The binder covered a surface made up of the target's N-terminus, the ends of two helices and a largely hydrophobic stretch of neighbouring strands and loops. The target was a peptidase C39 domain-containing protein from a Candidatus Parcubacteria bacterium, and the binder a nanobody. All structures and binding outcomes here were predicted, and none was measured.

Target sequence: MRLSHQINDYFCGPAVIVTVLGAFGIKTTQKKVAKLARTNKKIGTTTRGLVSALRSFGVEVNAGRRTLGDIRRAIQDGKAVIICYTEPHENVGHYAVALGFRGNNILLLSPDERGQAPVAMPQKEFLKRWKDPLFTHSRRWGAYVEFVK

Starting nanobody: QVQLVESGGGSVQAGGSLRLSCAASGNTYILATMGWFRQGPGKEREGVASIRLETGKTYYTDSVKGRFTISQDNAKNTIYLQMNSLKPEDTAMYFCAGALLNLGLYFRPSAYNYWGRGTQVTVSS

Modelled complex:
């Protein structure tokens, strides 16, 4: 699985979609995904747009409000997990792939970080940041993505 | 951030044995799964064996079941592939691979993040 780095400041949604689909062997581009997800400069990618774009590639997507226990179980069950949170550098809404847990940390694969290494974030800090900063229904939002059959 | 180095390749006659090693270094704690892939002349890269590092559970393709054994030494961050009853069809470049996620896609190269440079195995008839 190769992390697709976001090609601009508002393409974190398309980048995580390309990253997850790539792990399944489904090739696409951030530009194609951005059209499908209705990504734009003003709002980026909505959670509905992200789910819709993923489903258009024939993968199963189950999105909604989660707990950390739910995220842990989904990862253990072999599901790819996309979360939406307030990233700590600029305090903006951001998408990442949740990879797992190590000690008190959650491991996140973020399309705005250089390289292919995940970032570790303390679970307590992640819980405080597990929301869109624009005060939306996306608090504790997580999408489970599965390659089917 | 993770480097994988294979060793133990070489030439053997059919019916012989070889043991491959893959030493992982760097931030190895991020790996969920490791595995062995191989690529023969003019063929696509195919899975051979995989292991879930947390549980030790192993997975094999049908062509190697009963002949090959994957194992791990967590203290050394190393996995092994014991190859017994080797056949000319096993001739290939063998690659070690590591994955950040356990997606259940043990033999799909696209699910793996890190790759070694490979070690050659040649089995003569």
């Amino acid at each position: 699985m190769r992390l697709s780095h976001q090609i601009n400041d508002y393409f974190c949604g398309p980048a995580v979609i390309v990253t997850v689909l790539g792990a399944f062997g489904i090739k696409t581009t951030q530009k194609k995904v951005a059209k499908l997800a209705r990504t734009n400069k003003k709002i980026g990618t909505t959670t509905r747009g992200l789910v819709s774009a993923l489903r258009s590639f024939g993968v199963e997507v189950n999105a909604g409000r989660r707990t950390l226990g739910d995220i842990r179980r989904a990862i253990q069950d072999g599901k790819a997990v996309i979360i939406c949170y307030t990233e700590p550098h600029e305090n903006v809404g951001h998408y990442a792939v949740a990879l797992g847990f190590r000690g008190n940390n959650i491991l996140l694969l973020s399309p705005d970080e250089r390289g292919q290494a995940p970032v570790a974030m303390p679970q307590k800090e992640f819980l405080k940041r597990w929301k869109d900063p624009l005060f939306t229904h996306s608090r504790r939002w997580g999408a489970y993505v599965e390659f089917v059959k | 951030q993770v480097q994988l180095v294979e060793s133990g390749g070489g030439s053997v006659q059919a019916g012989g044995s070889l043991r491959l090693s893959c030493a992982a270094s760097g931030n190895t704690y991020i790996l969920a799964t490791m595995g062995w892939f191989r690529q023969g002349p003019g063929k696509e890269r195919e899975g051979v064996a995989s292991i879930r590092l947390e549980t030790g559970k192993t997975y094999y393709t049908d062509s190697v079941k009963g002949r090959f054994t994957i194992s791990q030494d967590n203290a050394k961050n190393t996995i092994y592939l014991q190859m017994n009853s080797l056949k000319p069809e096993d001739t290939a470049m063998y690659f070690c691979a590591g994955a950040l996620l356990n997606l259940g896609l043990y033999f799909r190269p696209s699910a793996y993040n890190y790759w070694g440079r490979g070690t050659q195995v040649t089995v003569s008839s």

Numbering is sequential along each chain rather than by an antibody scheme. CDR3 supplied most of the starting interface. Each candidate was compared with its parent, the best design up to that point.

A111Y with Y112F sharply reduced predicted binding. In the parent's CDR3, Ala111 grazed target Met1 and Ala23, and Tyr112 formed a backbone hydrogen bond with target Met1. The candidate had no reliable pose, perhaps because tyrosine crowded the alanine's site.

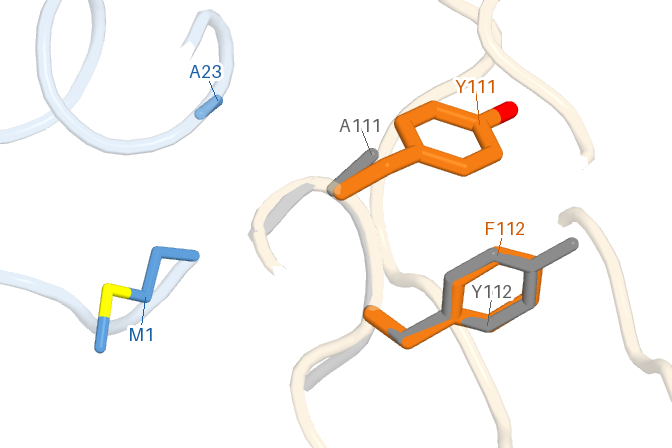
A111Y and Y112F beside target Met1 and Ala23, with old side chains gray, new ones orange and target residues blue. These views use one predicted model apiece and draw its polar contacts as dashes; the discussion ignores those that don't recur across predictions.

T33I and S110Q gave much lower predicted affinity. Thr33 in CDR1 had no stable contact, whereas Ser110 in CDR3 hydrogen-bonded to the backbone of target Met1, Ala23 and Gly25. A longer glutamine may have upset that arrangement, but no dependable complex emerged to show it.

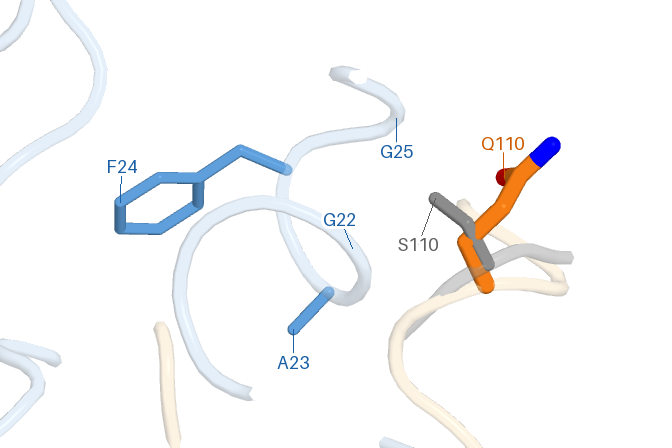
S110Q near target Gly22 through Gly25.

With G104R and N113D, the modelled interface deteriorated severely. In CDR3, Gly104 had no steady partner, while Asn113 lay against target Met1 and hydrogen-bonded to its backbone. Aspartate lacks the amide's hydrogen-bond donor, and arginine lacks glycine's flexibility; either could explain why the pose became uncertain.

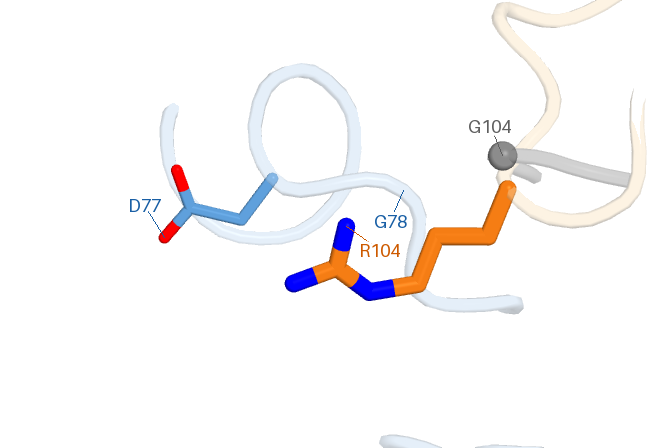
G104R laid onto the parent's pose, near target Asp77 and Gly78.

L100T plus L101I left predicted affinity far lower. The parent's Leu100 had rested on target Leu99 and Leu109, and its Leu101 on target Met1 and Leu99. The candidate could not be placed reliably; a shorter, polar threonine plausibly suited this hydrophobic patch less well.

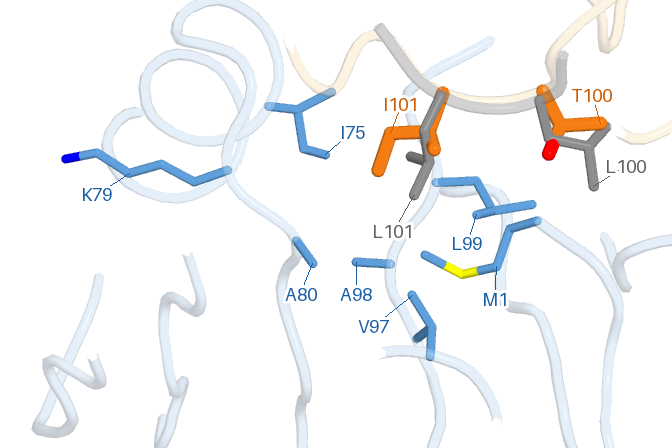
L100T and L101I with target Met1, Ala80 and Leu99.

After L101R and Y114L, predicted binding was greatly reduced. Binder Tyr114 had only skimmed target Gln116 and Ala117, but the arginine introduced a charge where leucine had met target Met1 and Leu99. That mismatch may be why no convincing pose formed.

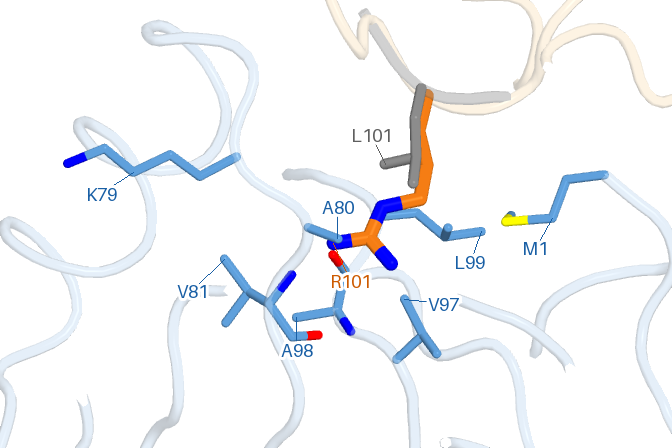
L101R laid onto the parent's pose, near target Met1, Ala80 and Leu99.

L101V with N102Y improved the modelled interface, and this candidate became the parent. The binder's Val101 kept contact with target Met1 and Leu99. Its Asn102 had merely brushed the target, whereas Tyr102 lay against target Asp77 and Gly78, where exposed glycine backbone may suit a flat ring. Binder Leu100, Leu103 and Leu105 gained contacts with target Pro118, Met1 and Phe147, respectively. In exchange, binder Tyr29 stopped packing against target Arg102, and binder Ser110 and Tyr112 lost their backbone hydrogen bonds to target Met1.

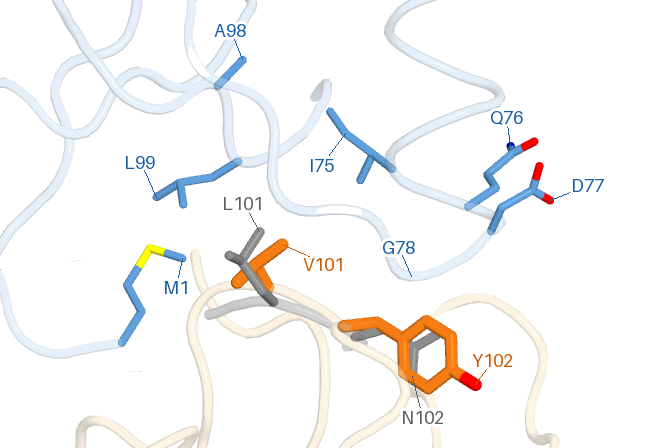
L101V and N102Y with target Met1, Asp77, Gly78 and Leu99.

R52M and N113W made predicted affinity much lower. Arg52 in CDR2 had hydrogen-bonded to the backbone of target Gln76, and Asn113 in CDR3 to that of target Met1. No credible pose remained, possibly because tryptophan was too bulky beside the target's N-terminus.

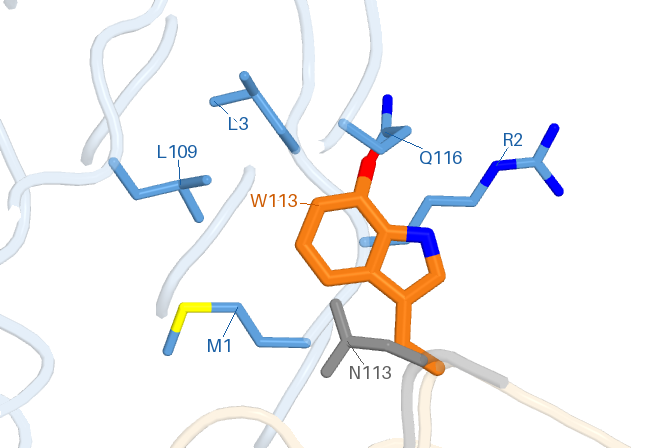
N113W near target Met1, Arg2 and Leu109.

Pairing L100T with L103N strongly reduced predicted binding. These CDR3 leucines had covered target Leu99 and Pro118, and target Met1 and Ala80, respectively. Making both polar probably weakened the hydrophobic contact, and the nanobody found no settled position.

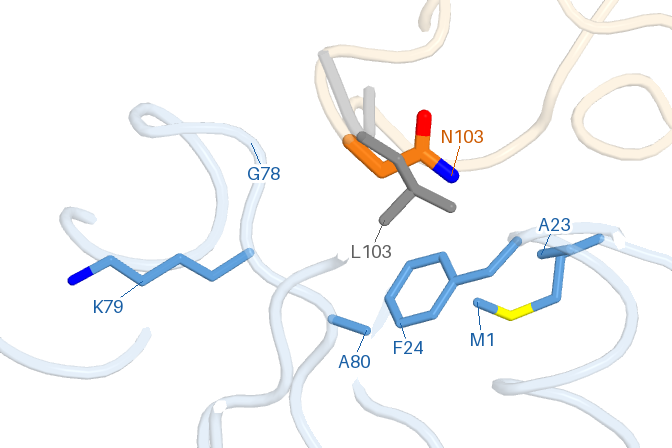
L103N laid onto the parent's pose, near target Met1, Phe24 and Ala80.

Under Y102L and S110Q, the modelled interface deteriorated badly. The binder lost both the ring lying on target Asp77 and Gly78 and the serine that hydrogen-bonded to the backbone of target Gly22, Ala23 and Gly25. With no trustworthy pose, the two effects could not be separated.

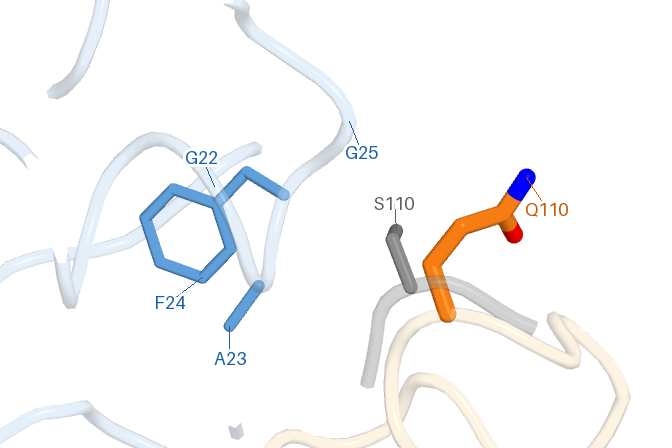
S110Q beside target Gly22, Ala23, Phe24 and Gly25.

For Y102L with L103F, predicted affinity was far lower. The binder again gave up its ring over target Gly78, while a larger phenylalanine replaced the leucine touching target Met1 and Ala80. The pose was unresolved, suggesting that a ring one position along was no substitute.

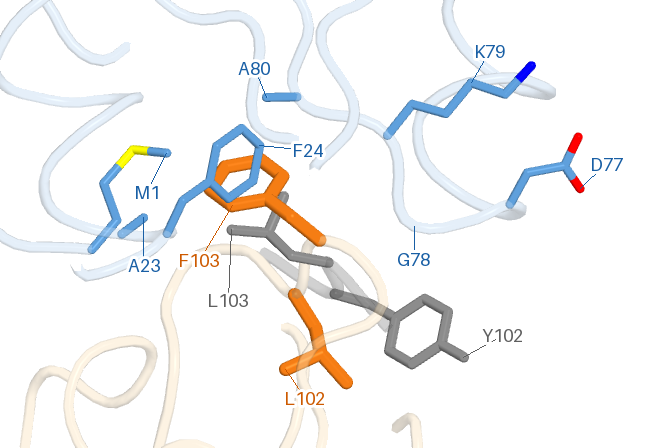
Y102L and L103F with target Met1, Asp77, Gly78 and Ala80.

T33I with G104K reduced predicted binding. Binder Ile33, like the threonine, made no lasting contact. Where binder Gly104 had scarcely reached target Gly78, lysine formed a salt bridge with target Asp77 and a hydrogen bond to its backbone. However, binder Leu31 lost its backbone hydrogen bond to target Arg102, and binder Leu103 left target Met1. The new charge pair apparently did not repay those losses.

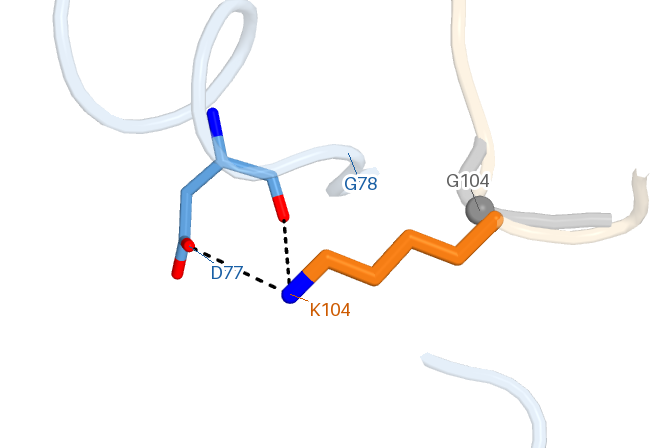
G104K beside target Asp77 and Gly78.

The candidate carrying R52N and Y102K had much lower predicted affinity. Asparagine may have been too short to reach target Gln76 as the CDR2 arginine had, and lysine offered no flat face for target Gly78. Despite the nearby negative charge of target Asp77, no clear binding mode appeared.

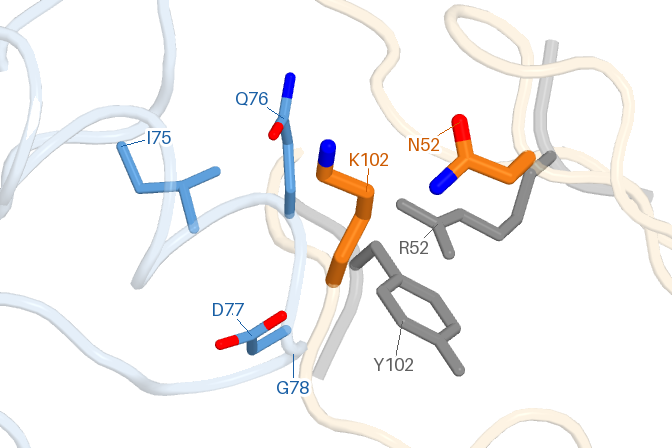
R52N and Y102K near target Ile75 through Gly78.

V101Y and Y102Q caused the modelled interface to deteriorate steeply. A large ring replaced the compact valine on target Met1 and Leu99, and a flexible amide replaced the ring on target Asp77 and Gly78. Crowding, lost packing or both could account for the lack of a reliable pose.

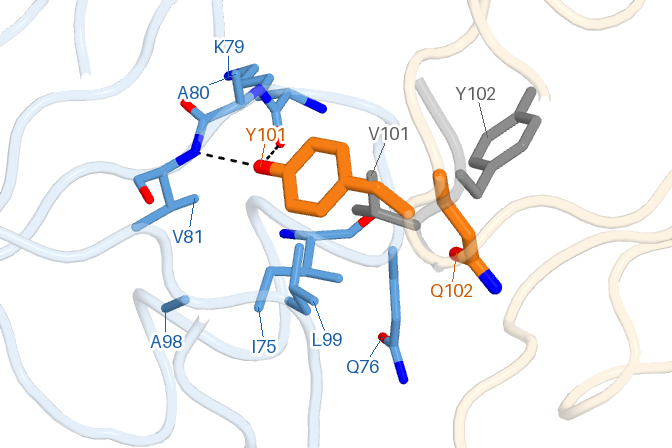
V101Y and Y102Q with target Gln76, Ala80 and Leu99.

Y29W and A32L, both in CDR1, greatly reduced predicted binding. The backbone of binder Tyr29 had hydrogen-bonded to target Arg102, which binder Ala32 only just reached. Larger side chains may have displaced the loop, though these sparse contacts hardly explained the loss of a dependable pose.

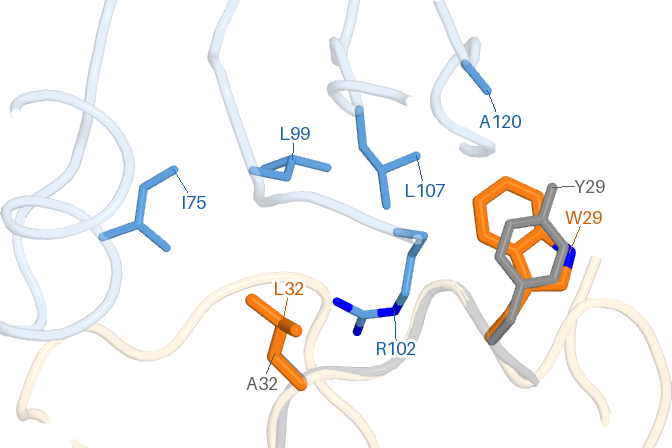
Y29W and A32L near target Leu99, Arg102 and Leu107.

With R52G and S110E, predicted affinity was much higher, and both substitutions passed into the new parent. Binder Gly52 gave up the hydrogen bond to target Gln76, but its CDR2 neighbours Glu54 and Thr55 now packed against that residue, with Glu54 also hydrogen-bonding to it. Binder Glu110 rested on target Gly25 without the serine's hydrogen bonds, and binder Leu103 lost contact with target Met1. Removing the arginine may have let CDR2 settle closer, although neither substitution was tested alone.

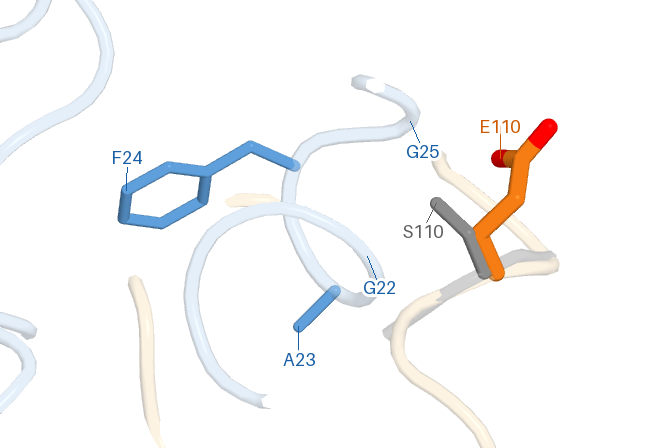
S110E near target Gly22 through Gly25.

L31F plus G104A markedly reduced predicted binding. Binder Phe31 kept the backbone hydrogen bond to target Arg102, while binder Ala104 lacked glycine's faint contact with target Gly78. Binder Glu54 abandoned target Gln76 for a salt bridge with target Arg102, and binder Leu100 lost target Pro118. New contacts from binder Tyr102 to target Ile75 and from binder Leu103 to target Gly78 seemingly fell well short of compensating.

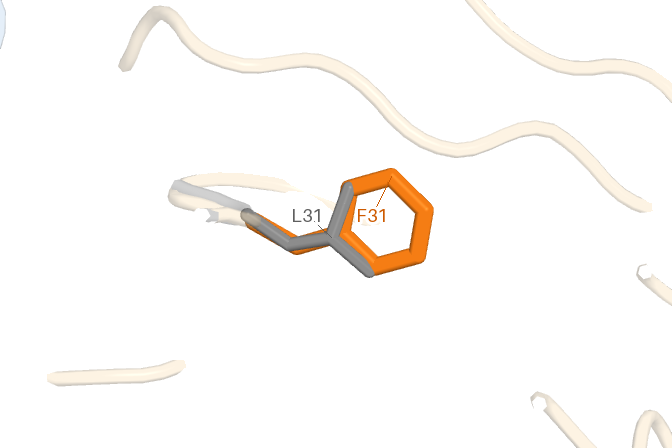
L31F, with no target residue close enough to be drawn.

Y102D and L103M left predicted affinity far lower. The parent's Tyr102 lay on target Gln76 and Gly78, and its Leu103 on target Phe24 and Ala80. Methionine preserved hydrophobicity, but aspartate removed the ring and put a negative charge near target Asp77, a possible reason why no firm pose emerged.

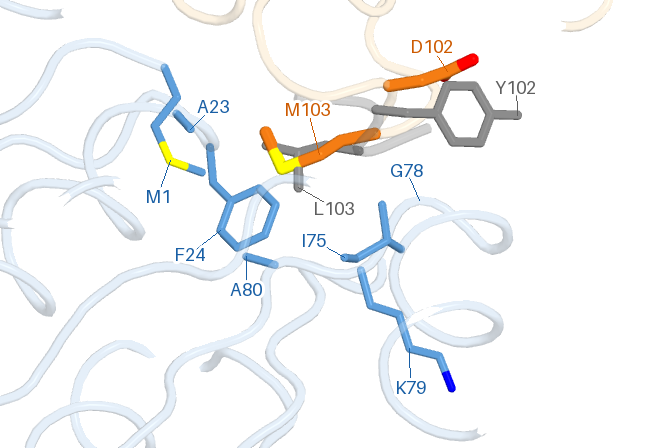
Y102D and L103M with target Phe24, Gly78 and Ala80.

The best design overall carried R52G, L101V, N102Y and S110E. Its interface was confidently modelled, and its predicted affinity was far higher than that of the starting nanobody.

Final nanobody: QVQLVESGGGSVQAGGSLRLSCAASGNTYILATMGWFRQGPGKEREGVASIGLETGKTYYTDSVKGRFTISQDNAKNTIYLQMNSLKPEDTAMYFCAGALVYLGLYFRPEAYNYWGRGTQVTVSS

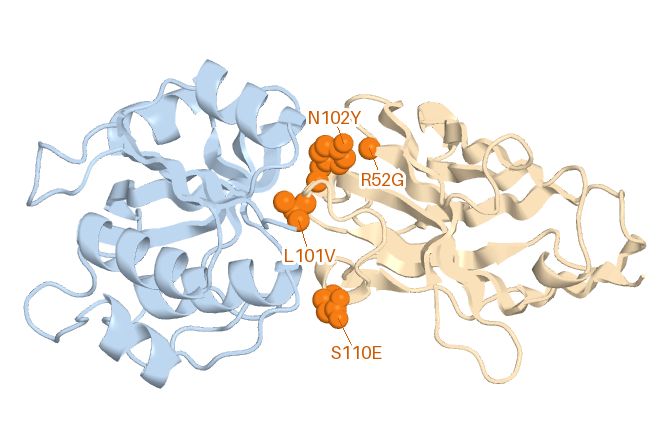
The whole final complex, with the target pale blue, the binder pale orange and the substituted side chains as orange spheres.

The predictions favored a hydrophobic CDR3 core: Leu100 on target Pro118, a compact Val101 on target Met1 and Leu99, Leu103 on target Phe24 and Ala80, and Leu105, alongside Arg108, on target Phe24 and Phe147. They also favored a tyrosine at binder position 102, over target Gly78. At the edges, binder Ala111 and Asn113 hydrogen-bonded to the target's N-terminal backbone, and the CDR1 backbone held target Arg102. Binder Gly52 and Glu110 were favored as a pair, with the binder's polar Glu54 and Thr55 meeting target Gln76.

Because every candidate carried two substitutions, preferences at single positions remained inferences. On that evidence, the predictions favored avoiding polar or charged replacements at binder positions 100, 101 and 103, loss of the ring at 102, bulky aromatics at 111 or 113, and any side chain in place of Gly104, even one that made a salt bridge.